Designing a minibinder against a Bacillaceae DUF3221 domain-containing protein

The target is a DUF3221 domain-containing protein from Bacillaceae, or possibly one domain of it: MFMLTGCSFSQGEAIESIKGEIEKVDAEDHSVLVGCSDDMHLKKEDKDNLIQYLCTVNVSEETSVINEKTGERLSFSNLNVGQLVKVMLTRPQEVNKNQETRVMTAKEIIAY

The starting minibinder has 92 residues: MKILKMKLEYDENSKSKYPYSIFVRVDRELSDKEAKKLYYKLKKKSKFSSSRTLFLDGPGEDGLEDVLIKFKSKKEAEELKEVIEEFFNKLN

In silico complex, binder last:
């Protein structure tokens, strides 16, 4: 049975989650901007970077939002700037300096 | 460069050390060099060095850039708003 393609080792490693602080809540777009520079595989020349990167995290009606300490189910309206979150993505994707790769949909958000 | 949206925001429920922000949407993407130039310009004008100050957003609109700049105080944000506005207006 063929389980792998010959291109499985391509440009970058897809990630399944990001972890960072919420930097902005956009109620109109039902999304949050989460710092994701730590989850990016930045090159050495970019590590002195005074510029931080944001990931746009779309929060759908199917997204599970959970308080890590209590296990309580939360809603979008409970997400606030400065809150540390772990975001599990609906599908693995590469996240890099290209703006297009920093847009994603949350399967689950764990709020700490 | 054309500023499409610019607003000073405060999140009263914020847990961040930097609860004030200026959001800017412009009509084209910024290069890393241009973003760093803005950062150093702001650093010269204030004690800006301890913040996660400049965030480049992903593409929300075709060919546009959203920039989020964080501040510890309202006074700092208000003082630098015109510096930021002038910076973008002078870019090609």
């Amino acid at each position: 049975m063929f389980m792998l393609t010959g291109c499985s080792f391509s440009q970058g490693e897809a990630i399944e989650s990001i972890k960072g602080e919420i930097e902005k809540v956009d109620a109109e777009d039902h999304s949050v901007l989460v710092g994701c520079s730590d989850d990016m595989h930045l090159k050495k020349e970019d590590k002195d970077n005074l510029i931080q990167y944001l990931c746009t995290v779309n929060v759908s009606e199917e997204t599970s939002v959970i308080n890590e300490k209590t296990g309580e189910r939360l809603s979008f309206s409970n997400l606030n700037v400065g809150q540390l979150v772990k975001v599990m993505l609906t599908r693995p994707q590469e996240v890099n300096k290209n703006q297009e790769t920093r847009v994603m949909t949350a399967k689950e958000i764990i709020a700490y | 460069m054309k500023i499409l949206k610019m607003k000073l925001e405060y999140d009263e429920n914020s847990k961040s050390k930097y609860p004030y922000s200026i959001f800017v949407r412009v009509d084209r993407e910024l290069s890393d060099k241009e973003a760093k130039k803005l950062y150093y310009k702001l650093k010269k004008k204030s004690k800006f060095s301890s913040s996660r100050t400049l965030f480049l957003d992903g593409p929300g609109e075709d060919g546009l850039e959203d920039v989020l700049i964080k501040f510890k105080s309202k006074k700092e944000a208000e003082e630098l708003k015109e510096v930021i506005e002038e910076f973008f207006n002078k870019l090609n």

All structures and binding effects described here are predicted by computer rather than measured in a laboratory.

With the starting binder as the template, the best design so far, what happens on substituting F55W, P59L and L68F? The variant is inferior by the score. Binder F55 rests against target E23, Q52 and L54, whereas W55 only grazes the target. Binder position 68 shifts from target E23 and L54 to K24 and L33, and position 59 loses a faint contact with target Q99. The larger rings may fit poorly, though no substitution is tested alone.

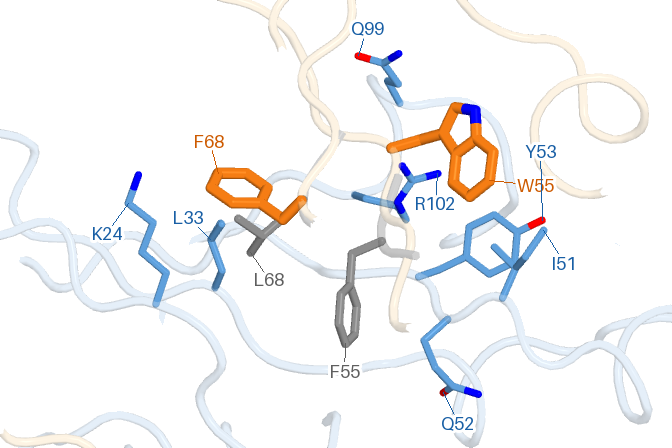
F55W and L68F near target K24, L33, I51 and Q52, with the old binder laid onto the new pose, old side chains gray, new ones orange and target residues blue. Dashes in these pictures mark polar contacts in a single prediction; the text counts only contacts that most of the models share.

How does the template respond to E9K, L54Q and L68K? By the score, this variant is far inferior. In the template, E9 forms a salt bridge with target K24, and the two leucines cover target I51, E23 and L54. The variant cannot be placed reliably on the target, so charge repulsion and lost hydrophobic packing are only plausible explanations.

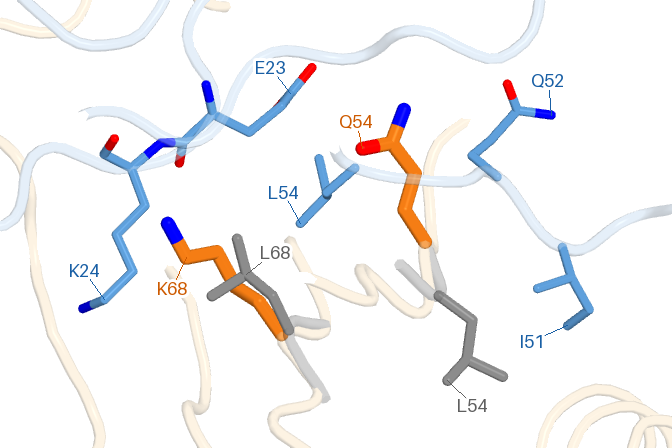
L54Q and L68K laid onto the template's pose, near target E23, K24, I51, Q52 and L54.

What comes of combining K15Y, F55H and K70N? The result is far inferior by the score, and its binding position is uncertain. The substitutions alter three parts of the template's interface: K15 beside target V81 and G82, F55 against target E23, Q52 and L54, and the salt bridge from K70 to target E23. Any of them could be responsible.

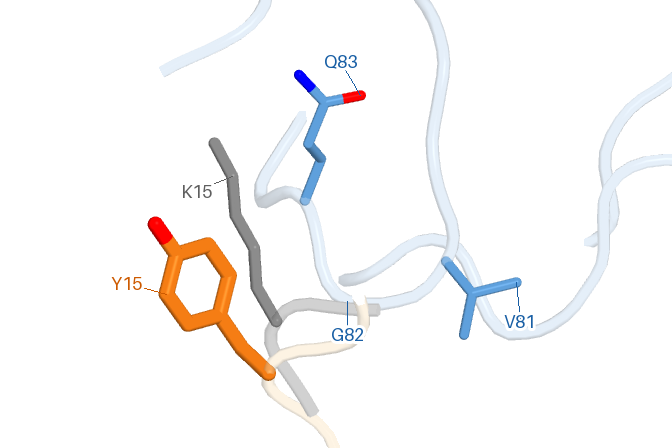
K15Y beside target V81, G82 and Q83.

What does K36R do in the binder's first helix? The score is about the same, so the template stays. Arginine keeps the lysine's contact with target I51 and adds a salt bridge to target D48. An extra charge pair need not improve predicted binding, perhaps because water already solvates both partners well.

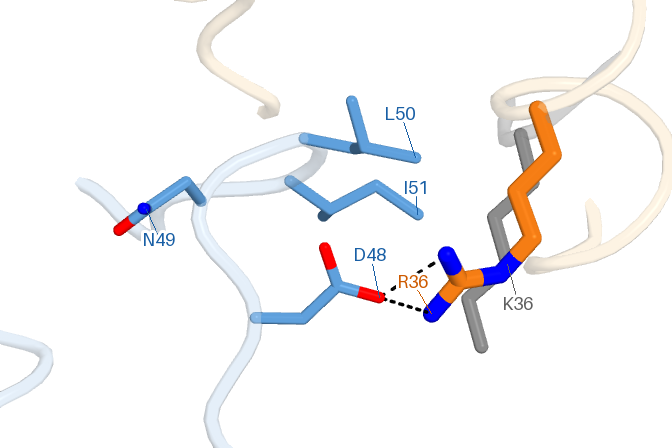
K36R beside target D48, N49, L50 and I51.

How do E29K, Y40N and R52K fare together? They come out roughly level with the template and are not kept. Binder K29 gains a contact with target Q99, while positions 40 and 52 let go of target L50 and Q52, respectively. Either these contacts matter little, or the gain offsets the losses.

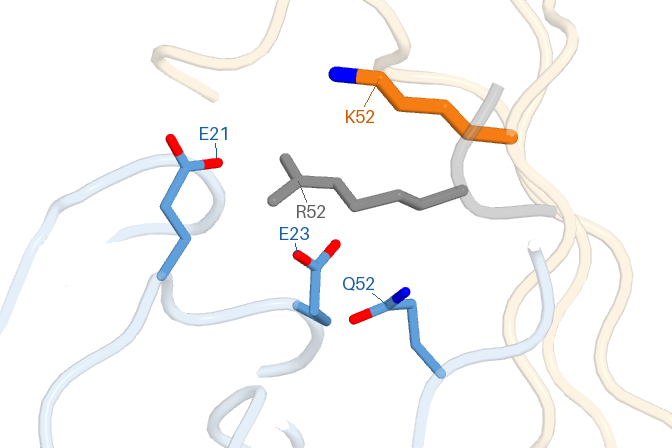
R52K near target E21, E23 and Q52.

Where does a variant with Y40F, L56A and K70A stand? It is inferior to the template by the score. Binder L56, in the third strand, lies against target I51 and Y53 and makes backbone hydrogen bonds with target Q52 and L54. A56 loses this strand pairing and touches target L33 and L54 instead. Binder F40 and A70 make no lasting target contact, so several losses could contribute.

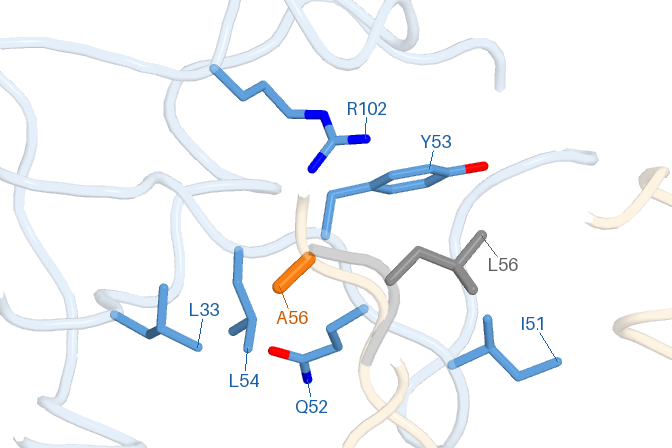
L56A among target L33, I51, Q52, Y53 and L54.

What is the effect of K70S alone? The score marks it as inferior. From the binder's fourth strand, K70 lies along target E23, pairs with its charge and hydrogen bonds to its backbone. Serine, short and neutral, does none of this. New contacts from binder K15 to target Q83 and binder D57 to target R102 apparently fail to compensate.

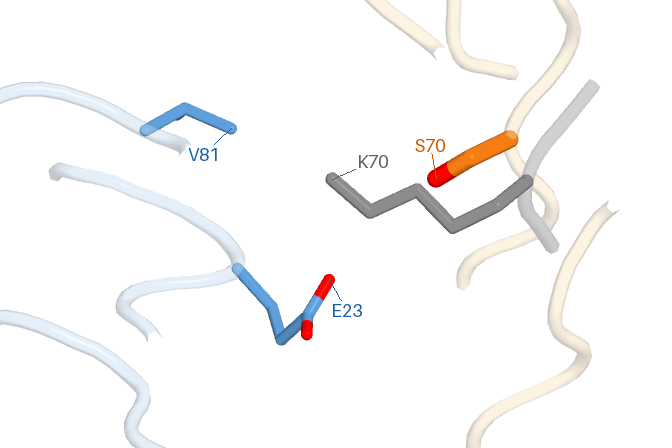
K70S near target E23 and V81.

What follows from K15L, L54I and E61K? This variant is superior by the score and becomes the template. Binder L15 keeps its loop's backbone hydrogen bond with target V81 and extends its packing from target G82 to Q83. Binder I54 gives up packing against target I51 but bonds to the backbone of target L50 as well as Q52, and binder T53 now meets Q52 too. Binder K61 only brushes target E100. Longer strand pairing may outweigh the packing lost by binder F23 and K70, but the credit cannot be assigned to one substitution.

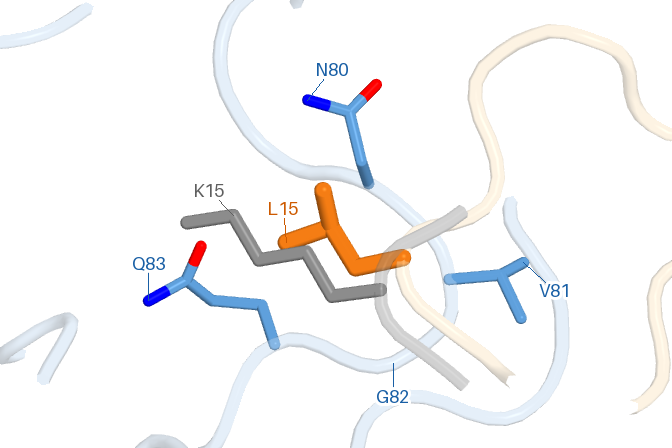
K15L beside target N80, V81, G82 and Q83.

On this new template, what do E9D, L15S and E65R do? They give a variant that is inferior by the score. Binder D9 keeps its negative charge yet loses the salt bridge to target K24, possibly because aspartate is shorter. Binder S15 loses hold of target V81, G82 and Q83. Binder R65 retains a hydrogen bond to target Q99 and adds packing there, which seems not to offset the losses.

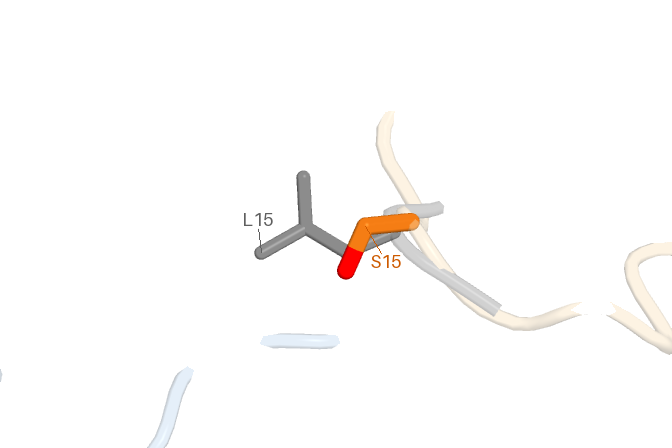
L15S, with the old binder laid onto the new pose and no target residue near enough to draw.

How does D57N, in the binder's third strand, compare? It is superior by the score and is carried into the template. Both side chains sit against target L33 and L54, where a neutral amide is probably easier to shield from water than a charged carboxylate. Binder F23 also regains its packing against target K24, as does binder K70 against target E23.

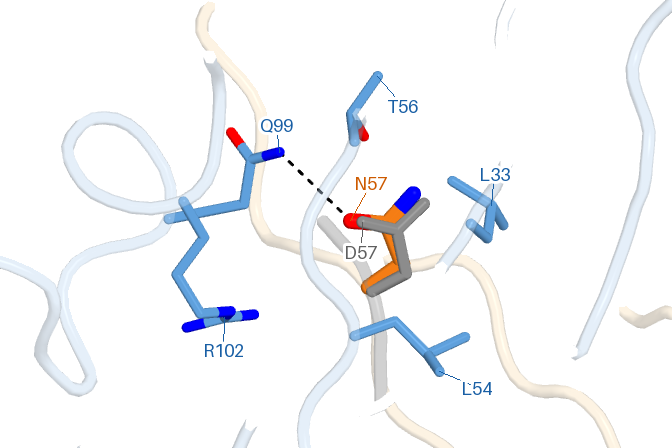
D57N near target L33, L54, T56, Q99 and R102.

What if the template takes T53H, P59Y and K70G? The variant is far inferior by the score. Binder H53 preserves threonine's hydrogen bond to the backbone of target N49 and its contact with target Q52, while binder Y59, like proline, hardly reaches target Q99. Binder G70 loses every interaction with target E23. Given K70S, that loss is a likely contributor, though the other substitutions may add to it.

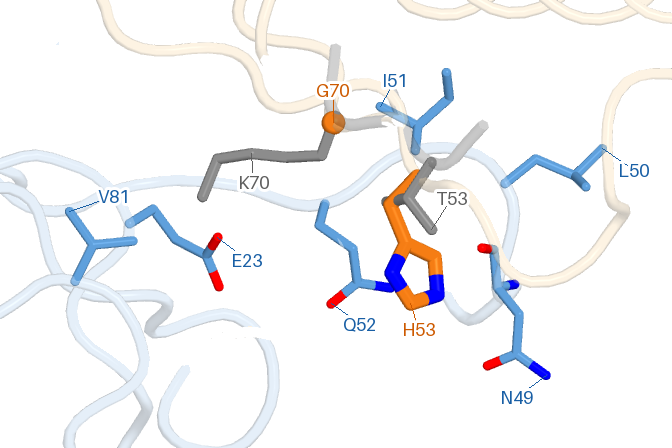
T53H and K70G with target E23, N49, Q52 and V81.

What does L15A do to the binder's loop contact? It leaves the score essentially unchanged, and the template keeps leucine. Alanine no longer reaches target Q83, but retains the backbone hydrogen bond to target V81 and the contact with G82. Binder S14 adds a hydrogen bond to target V81. Backbone placement seems to matter more here than a large hydrophobic side chain.

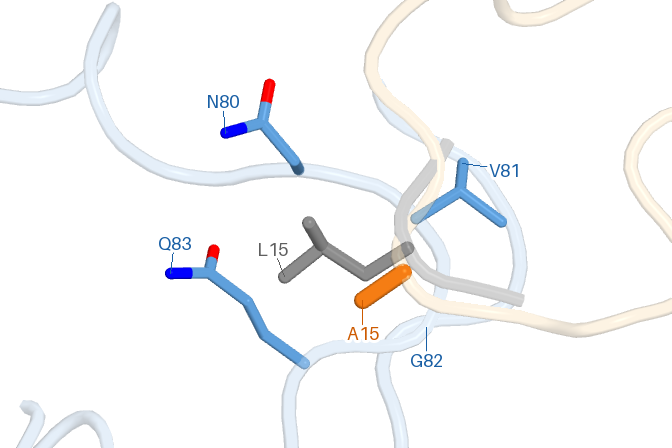
L15A beside target N80, V81, G82 and Q83.

How does L56Y fare? By the score it is far inferior. Tyrosine keeps leucine's backbone bonds with target Q52 and L54 and its packing against I51, and also touches target Y53. These local contacts do not explain the drop. Elsewhere, binder D32, K36 and T53 lose interactions with target I51, L50 and N49, respectively, so the larger ring may disturb the surrounding fit.

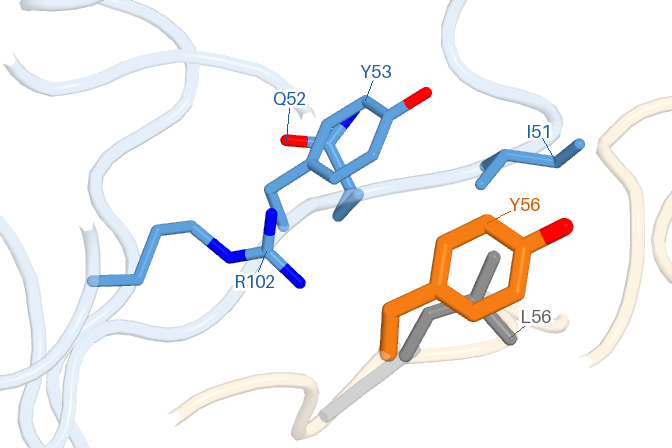
L56Y among target I51, Q52, Y53 and R102.

What happens with K61H? The variant is about equal by the score and is not adopted. Neither lysine nor histidine at this binder loop position holds a stable target contact. A few contacts shift elsewhere, but the side chain itself appears to contribute little to the interface.

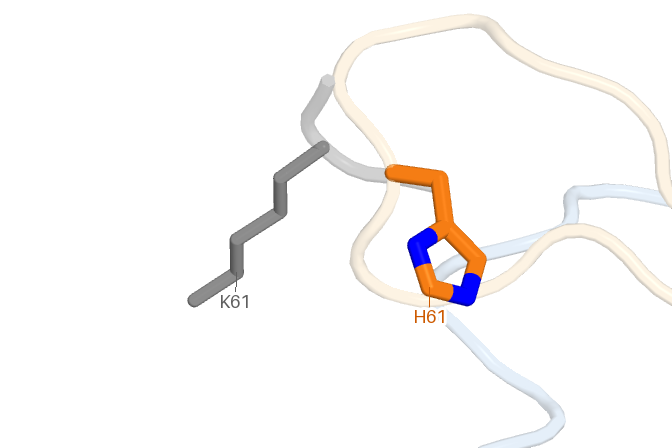
K61H, with the old binder laid onto the new pose and no target residue within drawing range.

What is the result of E9R in the binder's first strand? It proves inferior by the score. The salt bridge to target K24 disappears, and arginine finds no steady partner on the target. Together with the variants containing E9K and E9D, this suggests that the position needs both a negative charge and glutamate's reach.

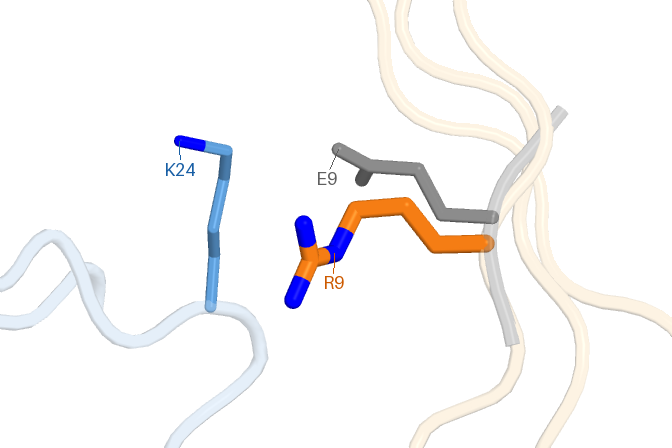
E9R near target K24.

How does the template respond to I54W? The variant is far inferior by the score. Binder I54 makes backbone hydrogen bonds with target L50 and Q52, whereas W54 merely skims Q52. Its neighbors suffer too: binder T53 loses its bond to target N49, and binder L56 its bond to target L54. The bulky indole probably keeps the two strands from closing together.

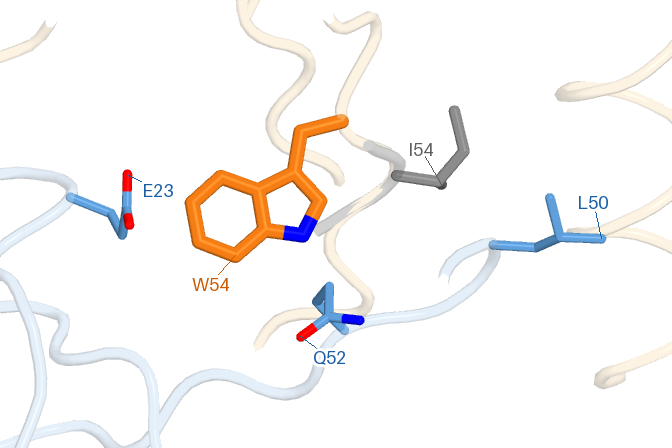
I54W near target E23, L50 and Q52.

The best design overall carries K15L, L54I, D57N and E61K. It is far superior to the starting binder by the score, and its interface is predicted with confidence.

Its sequence is: MKILKMKLEYDENSLSKYPYSIFVRVDRELSDKEAKKLYYKLKKKSKFSSSRTIFLNGPGKDGLEDVLIKFKSKKEAEELKEVIEEFFNKLN

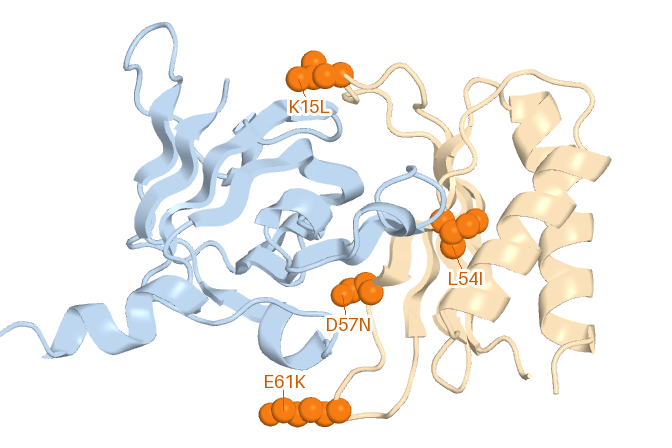
The final complex, with the target pale blue, the binder pale orange and side chains that differ from the start as orange spheres.

Against this target, the predictions favor a binder whose third strand pairs with the backbone of target L50, Q52 and L54. That strand does best with medium-sized aliphatic side chains at 54 and 56, phenylalanine at 55, and neutral asparagine rather than aspartate at 57, facing target L33 and L54. The binder's first helix covers target L50 and I51 alongside it.

The predictions also favor two charge pairs made by long side chains: binder K70 with target E23, and binder E9 with target K24. Binder position 15 accepts leucine or alanine, both of which keep the backbone bond to target V81, and position 61 accepts lysine or histidine. They disfavor bulky aromatic residues at binder positions 54 and 56, short neutral residues at 70, and a positive charge at 9.